Mutations at the interface between a nanobody and YwnH

The starting design was a 116-residue nanobody modelled against a helix and nearby loops of the putative phosphinothricin acetyltransferase YwnH. All structures and outcomes described here were computed, and none was checked by experiment.

Target sequence: MDKIIIRPMTPEDWGAVSRIYVEGIATEYATFQTECPPYTAWDASHTKECRLVILSGGVLAGWCALHRVDPRWCYRGVAEVSIYVGEQFRGHGLGFRLLSALCAAAEKAGYWTLQSTVLQDNVASRALHTKCGFRLVGRRERIARDCHGRWLDTYLMERRAAADEPEGFKKL

Starting nanobody: QLQLVESGGGLVQAGGSMRLSCAASGSIGGKVVGWHRQAPGKQRELVAAIAGDVTIYDDSVKGRFTISRDNTKNTVYLQMNSLKVEDTAVYYCARASGSRGHARYWGQGTQVTVSS

Predicted starting complex, target first:
């Protein structure tokens, strides 16, 4: 039985993290991305807290992180989720464990709302987020246009922290 | 429209080497480009991908195949060494399109046949 460990991401994880990210882009798993940024750009665009990796049998199997949705101070407790699981590790409940851990870490860090943008056809991602307590806010019709001129809908999903004032919100 | 053209396939004996090329009609820049293959009776599978300095490989080809690119020529290469009969497939290059699972920019494919 493979041992599952969830721990904070370190800069030394970037090799494995970026490989999972490139795989997700190449197979268009859970992403609109077409490029993998260099570490310095990725590091600058994500919160320093709430960066987690999940290991299966010592192998980094997935990662997650947060980025702020709005620079205005009144939205400082609102962040968007990035979560990726390597192709060979999908379908084994690792996404649920990782997203659950992220939700707990985010609430402890003071985030009162997490958002996720889910592609209209990504039933697995919608199910994962629902299982982790995200509610469907709405469908955003024709919000994206791909490079072939096709209009795409997305679903906006949100999770509100259980506490009105999460433990760490004053630190934000 | 971006067009991708694969070349370099053909017949090769097991243990041999071959280099595939994927020439793009426009800039591929920092976009993720992948080589995929489809063997007879099997689903198309990702073999290797490149994005900037990051490369990934399917376990079945690790250590034998190398993906690289030349941005001045808008060309991505797949160097295939120590070829096995199991590597026989049509090889396709594809560039990420930013849409889910569909409408990736695909080439027409190039046949690689490895004989024993």
């Amino acid at each position: 039985m493979d041992k599952i460990i969830i721990r904070p991401m370190t800069p030394e994880d970037w090799g494995a993290v970026s490989r999972i990210y490139v795989e997700g882009i190449a197979t268009e798993y859970a992403t609109f991305q077409t490029e993998c940024p260099p570490y310095t750009a990725w590091d600058a665009s994500h919160t320093k807290e709430c960066r987690l990796v999940i290991l299966s049998g010592g192998v980094l199997a997935g990662w997650c992180a947060l980025h702020r949705v709005d620079p205005r101070w009144c939205y400082r407790g609102v962040a968007e989720v990035s979560i990726y699981v390597g192709e060979q590790f999908r379908g084994h409940g690792l996404g649920f464990r990782l997203l659950s851990a992220l939700c707990a870490a985010a609430e402890k860090a003071g985030y009162w709302t997490l958002q996720s943008t889910v592609l209209q056809d990504n039933v697995a991602s919608r199910a994962l987020h629902t299982k982790c307590g995200f509610r469907l806010v709405g469908r955003r019709e024709r919000i994206a246009r791909d490079c072939h001129g096709r209009w795409l809908d997305t679903y906006l999903m949100e999770r509100r922290a259980a506490a009105d004032e999460p433990e760490g919100f004053k630190k934000l | 429209q971006l067009q991708l053209v694969e070349s370099g396939g053909g017949l090769v004996q097991a243990g041999g080497s071959m280099r595939l090329s994927c020439a793009a009609s426009g800039s591929i820049g920092g976009k993720v480009v992948g080589w995929h293959r489809q063997a007879p009776g099997k689903q198309r599978e990702l073999v290797a991908a490149i994005a900037g300095d990051v490369t990934i490989y399917d376990d079945s080809v690790k250590g034998r195949f190398t993906i690289s690119r030349d941005n001045t020529k808008n060309t991505v290469y797949l160097q295939m060494n120590s070829l096995k009969v199991e590597d026989t497939a049509v090889y396709y290059c594809a560039r990420a399109s930013g849409s889910r699972g569909h409408a990736r920019y695909w080439g027409q494919g190039t046949q690689v046949t490895v004989s024993s």

Numbering is sequential along each chain, with no antibody scheme, and residues belong to the nanobody unless labelled as target. Val32 of CDR1, framework Leu46, and Ala51, Val54 and Ile56 of CDR2 covered the target helix from Ser18 to Thr27. In the following loop, target Thr34 paired its backbone with that of Val32, and target Glu35 formed a salt bridge with Lys31. CDR3 reached target Glu28, Leu119 and the stretch from Asp146 to His148.

Trial 1, Arg100Leu, lowered predicted affinity relative to the start. This CDR3 arginine had rested against target Leu119 and Asp121. Leucine might have suited the hydrophobic neighbour, but the variant could not be placed reliably, leaving the loss unexplained.

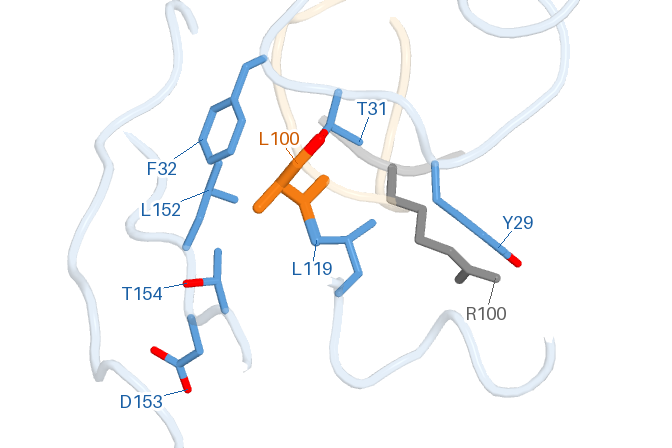
Arg100Leu near target Phe32, Leu119 and Leu152, with the old side chain gray, the new one orange and target residues blue. Each close-up shows one of several predicted models, with close polar atoms joined by dashes; the discussion ignores those that don't recur across predictions.

In trial 2, Val54Tyr/Thr55Gln/Ser99Asn weakened the modelled interaction. Val54 had packed against target Ser18, Arg19 and Val22, Thr55 had been peripheral, and Ser99 had hydrogen-bonded to target Asp146. Every replacement was larger, so crowding was plausible, but no dependable pose emerged to confirm it.

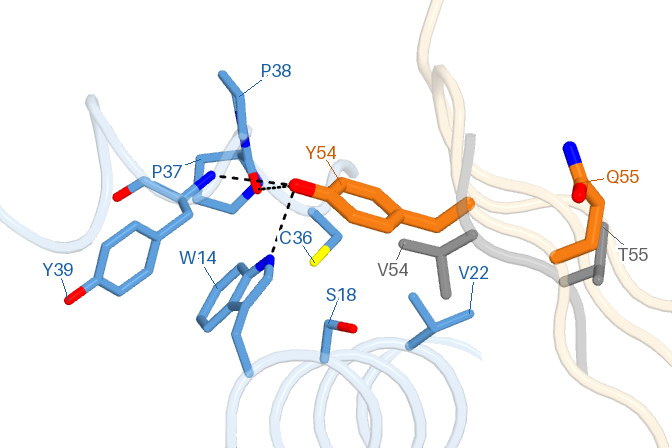
Val54Tyr and Thr55Gln with target Trp14, Ser18 and Val22.

Trial 3, Gly30Arg/Gly98Tyr/Gly101Lys, gave a predicted loss. Gly30 and Gly98 had only grazed the target, while the Gly101 backbone had bonded to target Glu28. Large side chains may have disturbed the loops, although the resulting placement was too uncertain to interpret.

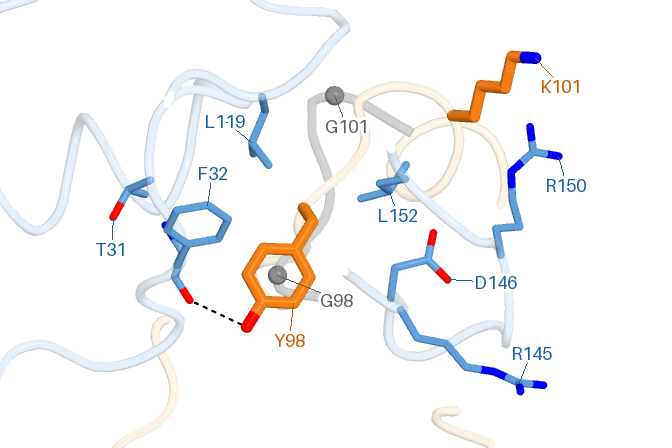
Gly98Tyr and Gly101Lys with target Phe32, Asp146 and Arg150.

With Ala51Met in trial 4, the nanobody was expected to be a weaker binder. Alanine had sat against target Val22, and the variant had no trustworthy pose. There was probably too little room beside the helix for methionine.

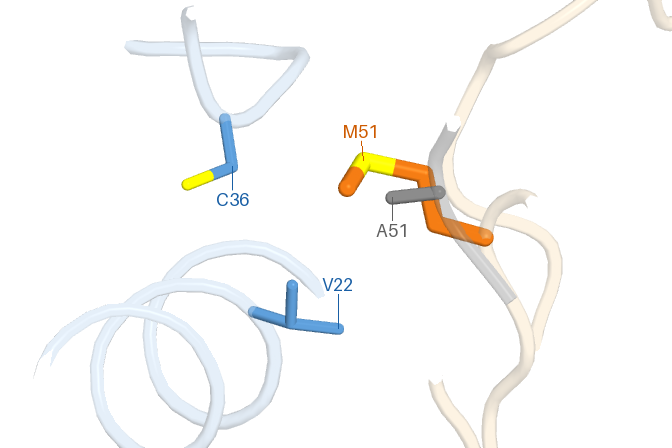
Ala51Met with target Val22 and Cys36.

Trial 5, Arg100Pro, raised predicted affinity and replaced the start as the running best. Proline kept the packing on target Leu119 but not Asp121, and the Ser97 backbone lost its bond to target Glu28. Since leucine had not helped here, the benefit may have come from proline's restriction of the backbone rather than from removing the charge.

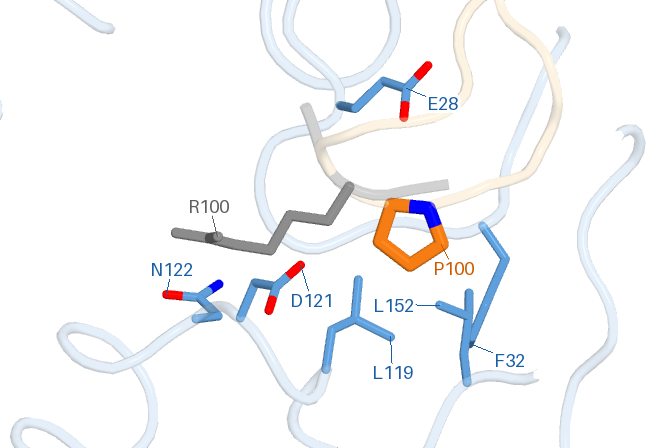
Arg100Pro with target Phe32, Leu119 and Asp121.

Gly101Pro, in trial 6, strengthened the modelled interaction and was carried forward. Glycine had by then only brushed target Glu28, and proline made similarly faint contact with target Tyr29 and Asp121. Elsewhere, Ser97 lost its remaining bond to target Glu28, while Arg104 gained packing on target Ala26 and hydrogen bonds to the target backbone at Ile25 and Glu28. The adjacent prolines may have shaped CDR3 to present this arginine.

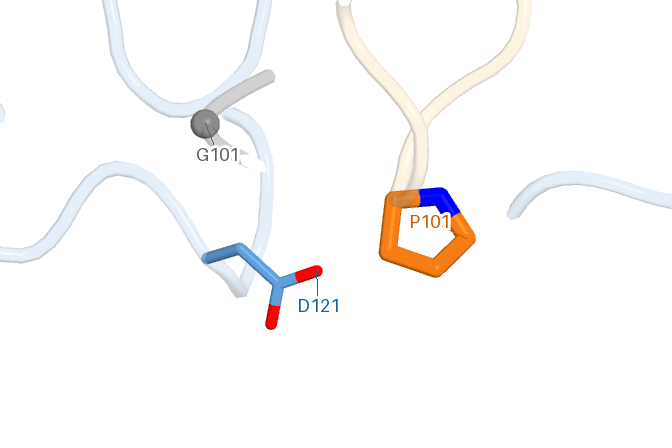
Gly101Pro near target Asp121, with the old binder laid onto the new pose.

Predicted affinity fell in trial 7 with Ser99Gln/Ala103Asn/Arg104Ser. Gln99 retained packing on target Asp146, and Asn103 added hydrogen bonds to target Asp146, His148 and Arg150. Ser104, however, gave up the arginine's bonds to the target backbone at Ile25, Ala26 and Glu28, which probably outweighed those additions.

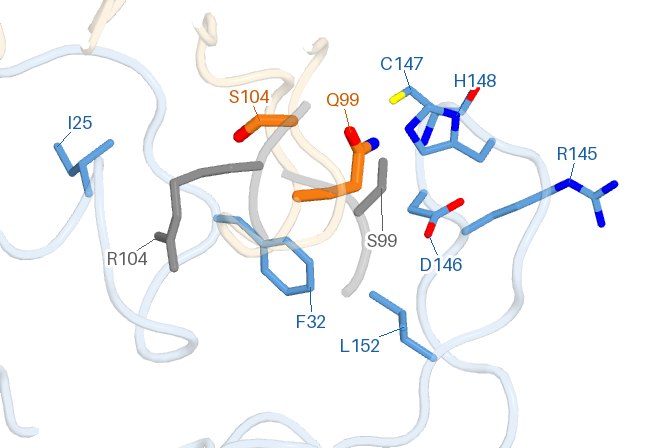
Ser99Gln and Arg104Ser with target Ile25, Asp146 and His148.

Trial 8, Val32Trp/Pro101His/Tyr105Lys, produced a large predicted loss. Val32 had nestled against target Val22, Ile25 and Ala26, and Tyr105 had bonded to target His148. The variant lacked a reliable pose. Tryptophan could have crowded the helix, but its effect was inseparable from the removal of the proline and tyrosine.

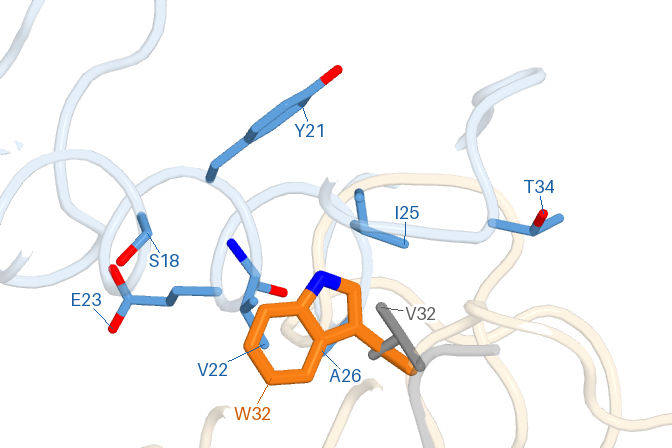
Val32Trp laid onto the earlier design's pose, with target Val22, Ile25, Ala26 and Thr34.

The modelled interaction became much weaker with Ala96Trp in trial 9. Alanine had packed against target Thr34. No convincing complex was obtained, suggesting that a site suited to a methyl group could not accommodate an indole ring.

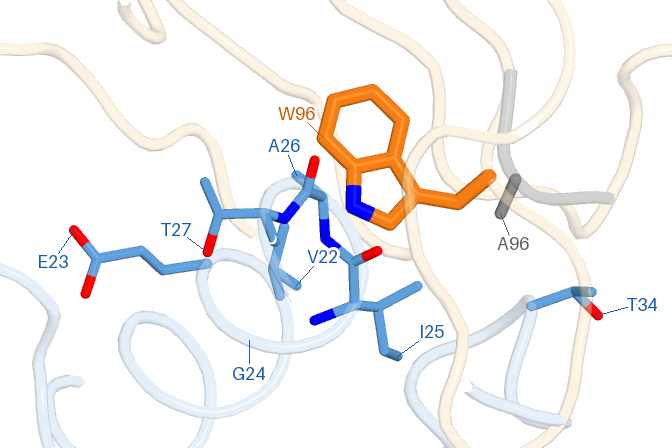
Ala96Trp laid onto the earlier design's pose, with target Ile25, Ala26 and Thr34.

In trial 10, Gly30Ala/Ser99His/Arg104Tyr sharply lowered predicted affinity. Gly30 had made little contact, Ser99 had lain against target Asp146, and Arg104 had bonded to the end of the target helix. Removing arginine was a plausible cause, but the combined mutations and an uncertain pose prevented attribution.

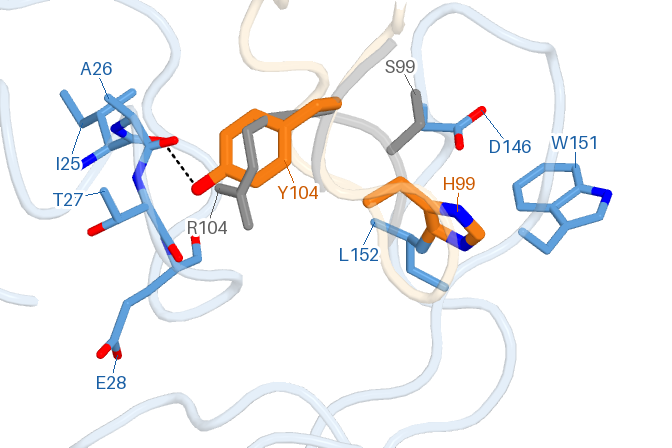
Arg104Tyr and Ser99His with target Ile25, Glu28 and Asp146.

Trial 11, Ser99Glu, was expected to give a weaker binder. Serine's packing on target Asp146 disappeared, and glutamate only skimmed target Arg145 and Cys147. Repulsion between the glutamate and aspartate was a likely explanation.

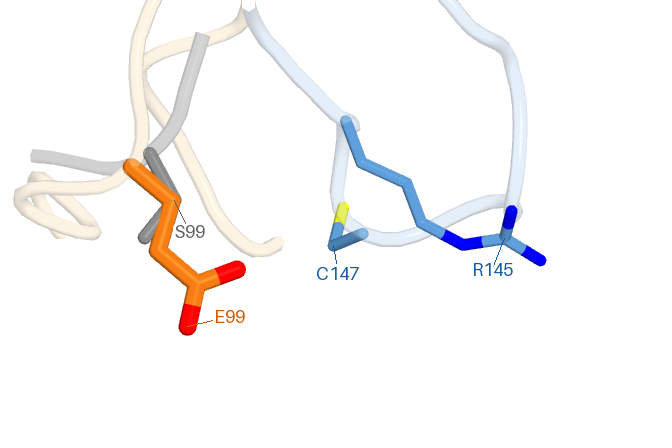
Ser99Glu near target Arg145 and Cys147, with the old binder laid onto the new pose.

Gly30Thr/Ile56Val/Ala103Ser brought a predicted gain in trial 12 and became the running best. Where glycine and alanine had hardly engaged, Thr30 hydrogen-bonded to target Glu35 and Ser103 to the backbone of target Thr31. Val56 kept the packing on target Arg19 and Val22 but not, in this model, Glu23. The Ser99 backbone also gained a bond to target Arg150. The added polar contacts may have been responsible, although no mutation was tested alone.

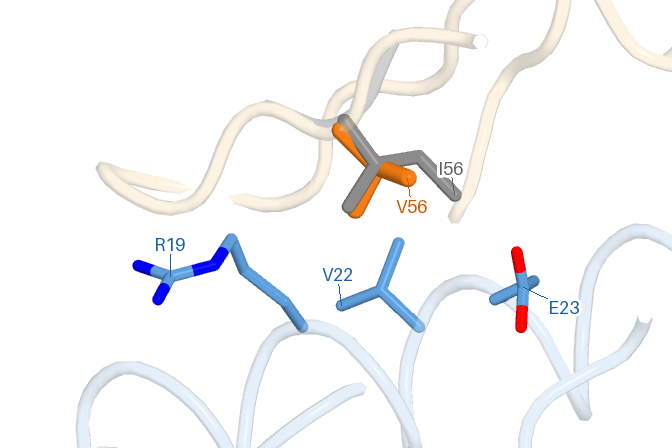
Ile56Val with target Arg19, Val22 and Glu23.

Trial 13, Ala49Leu/Ala96Thr/Arg104Val, greatly weakened the modelled interaction. Ala49 had lightly touched target Val22 and Ala26, and Ala96 had rested on target Thr34. Enlarging them may have caused crowding, and valine's side chain could not reproduce the hydrogen bonds of Arg104. The variant's placement remained unresolved.

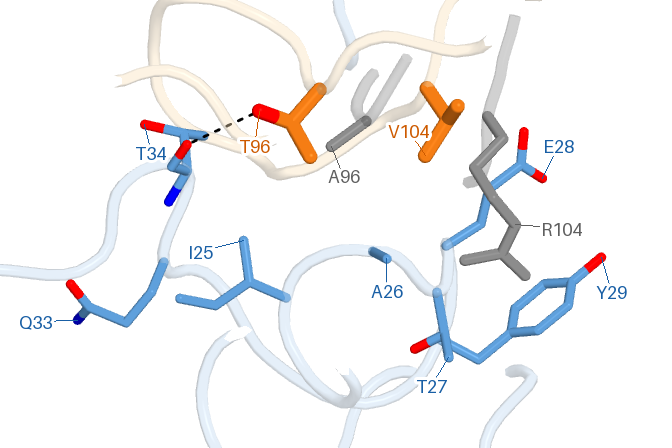
Arg104Val and Ala96Thr with target Ile25, Ala26, Glu28 and Thr34.

Predicted affinity rose in trial 14 with Lys31Tyr/Ala51Gly/Ser99Gly, and these mutations were kept. Tyr31 packed on target Thr34, replacing lysine's hydrogen bond there and its salt bridge to target Glu35. Both glycines made only faint contact, and Pro100 lost packing on target Thr31, Phe32 and Leu119. However, the bonds of Ser99 to target Asp146 and Arg150 passed to Ser103 and the His102 backbone, respectively, and Val32 gained packing on target Glu35. This suggested a favorable loop rearrangement, not attributable to any single mutation.

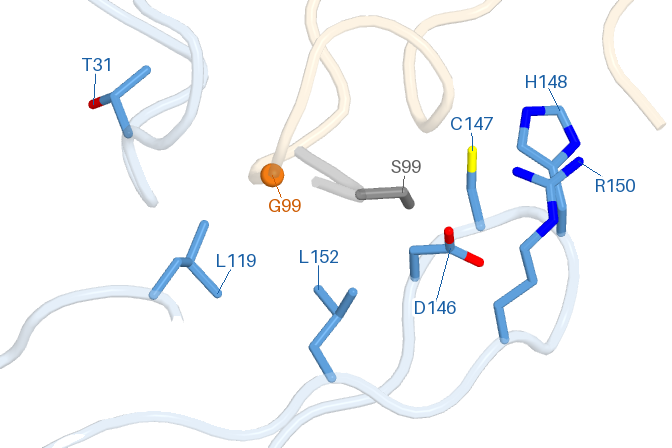
Ser99Gly with target Thr31, Leu119, Asp146 and Arg150.

In trial 15, Val56Thr/His102Phe/Arg104Tyr led to a large predicted loss. Valine had contacted target Arg19, Val22 and Glu23, whereas threonine retained only the glutamate. Phe102 lost the backbone bond to target Arg150, and Ser103 its bond to target Asp146. Tyr104 still bonded to the target backbone at Ile25 and Glu28, but lacked arginine's bonds to target Ala26 and His148. New packing of Leu46 on target Glu23 apparently could not compensate.

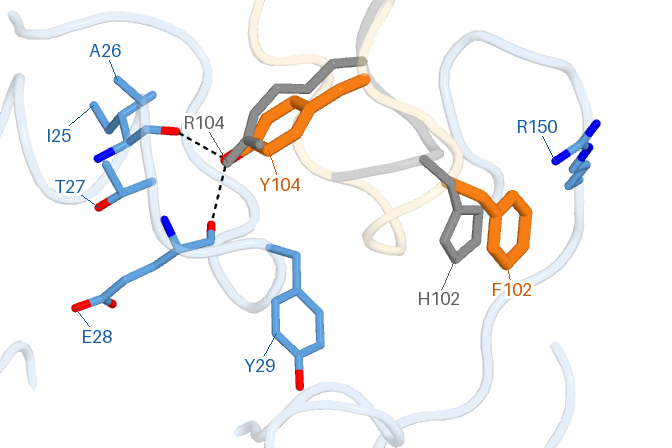
Arg104Tyr and His102Phe with target Ile25, Ala26, Glu28 and Arg150.

The best design overall came from trial 14 and carried Gly30Thr/Lys31Tyr/Ala51Gly/Ile56Val/Ser99Gly/Arg100Pro/Gly101Pro/Ala103Ser. Its interface was modelled with confidence, and its predicted affinity was far higher than that of the start.

Final nanobody: QLQLVESGGGLVQAGGSMRLSCAASGSIGTYVVGWHRQAPGKQRELVAAIGGDVTVYDDSVKGRFTISRDNTKNTVYLQMNSLKVEDTAVYYCARASGGPPHSRYWGQGTQVTVSS

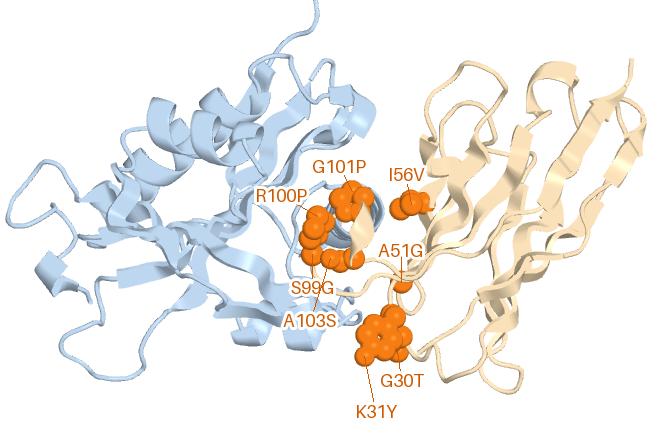
The final complex, with the target pale blue, the binder pale orange and side chains that differ from the start as orange spheres.

Taken together, the predictions favored modest aliphatic side chains on the target helix, at Val32, Leu46, Val54 and Val56, with very small residues at 51 and 96 and backbone pairing between Val32 and target Thr34. In CDR3 they favored Pro100 and Pro101, each supported by a single mutation, and Arg104, whose positive, hydrogen-donating side chain suited the backbone carbonyls at the end of the target helix. Small hydroxyl residues at 30 and 103, facing target Glu35 and Asp146, accompanied predicted gains, as did Tyr31 and Gly99, though only in combinations. The clearest choices to avoid were bulk at 51 or 96, glutamate at 99 and leucine at 100. Every variant lacking Arg104 also had lower predicted affinity, although each carried other mutations.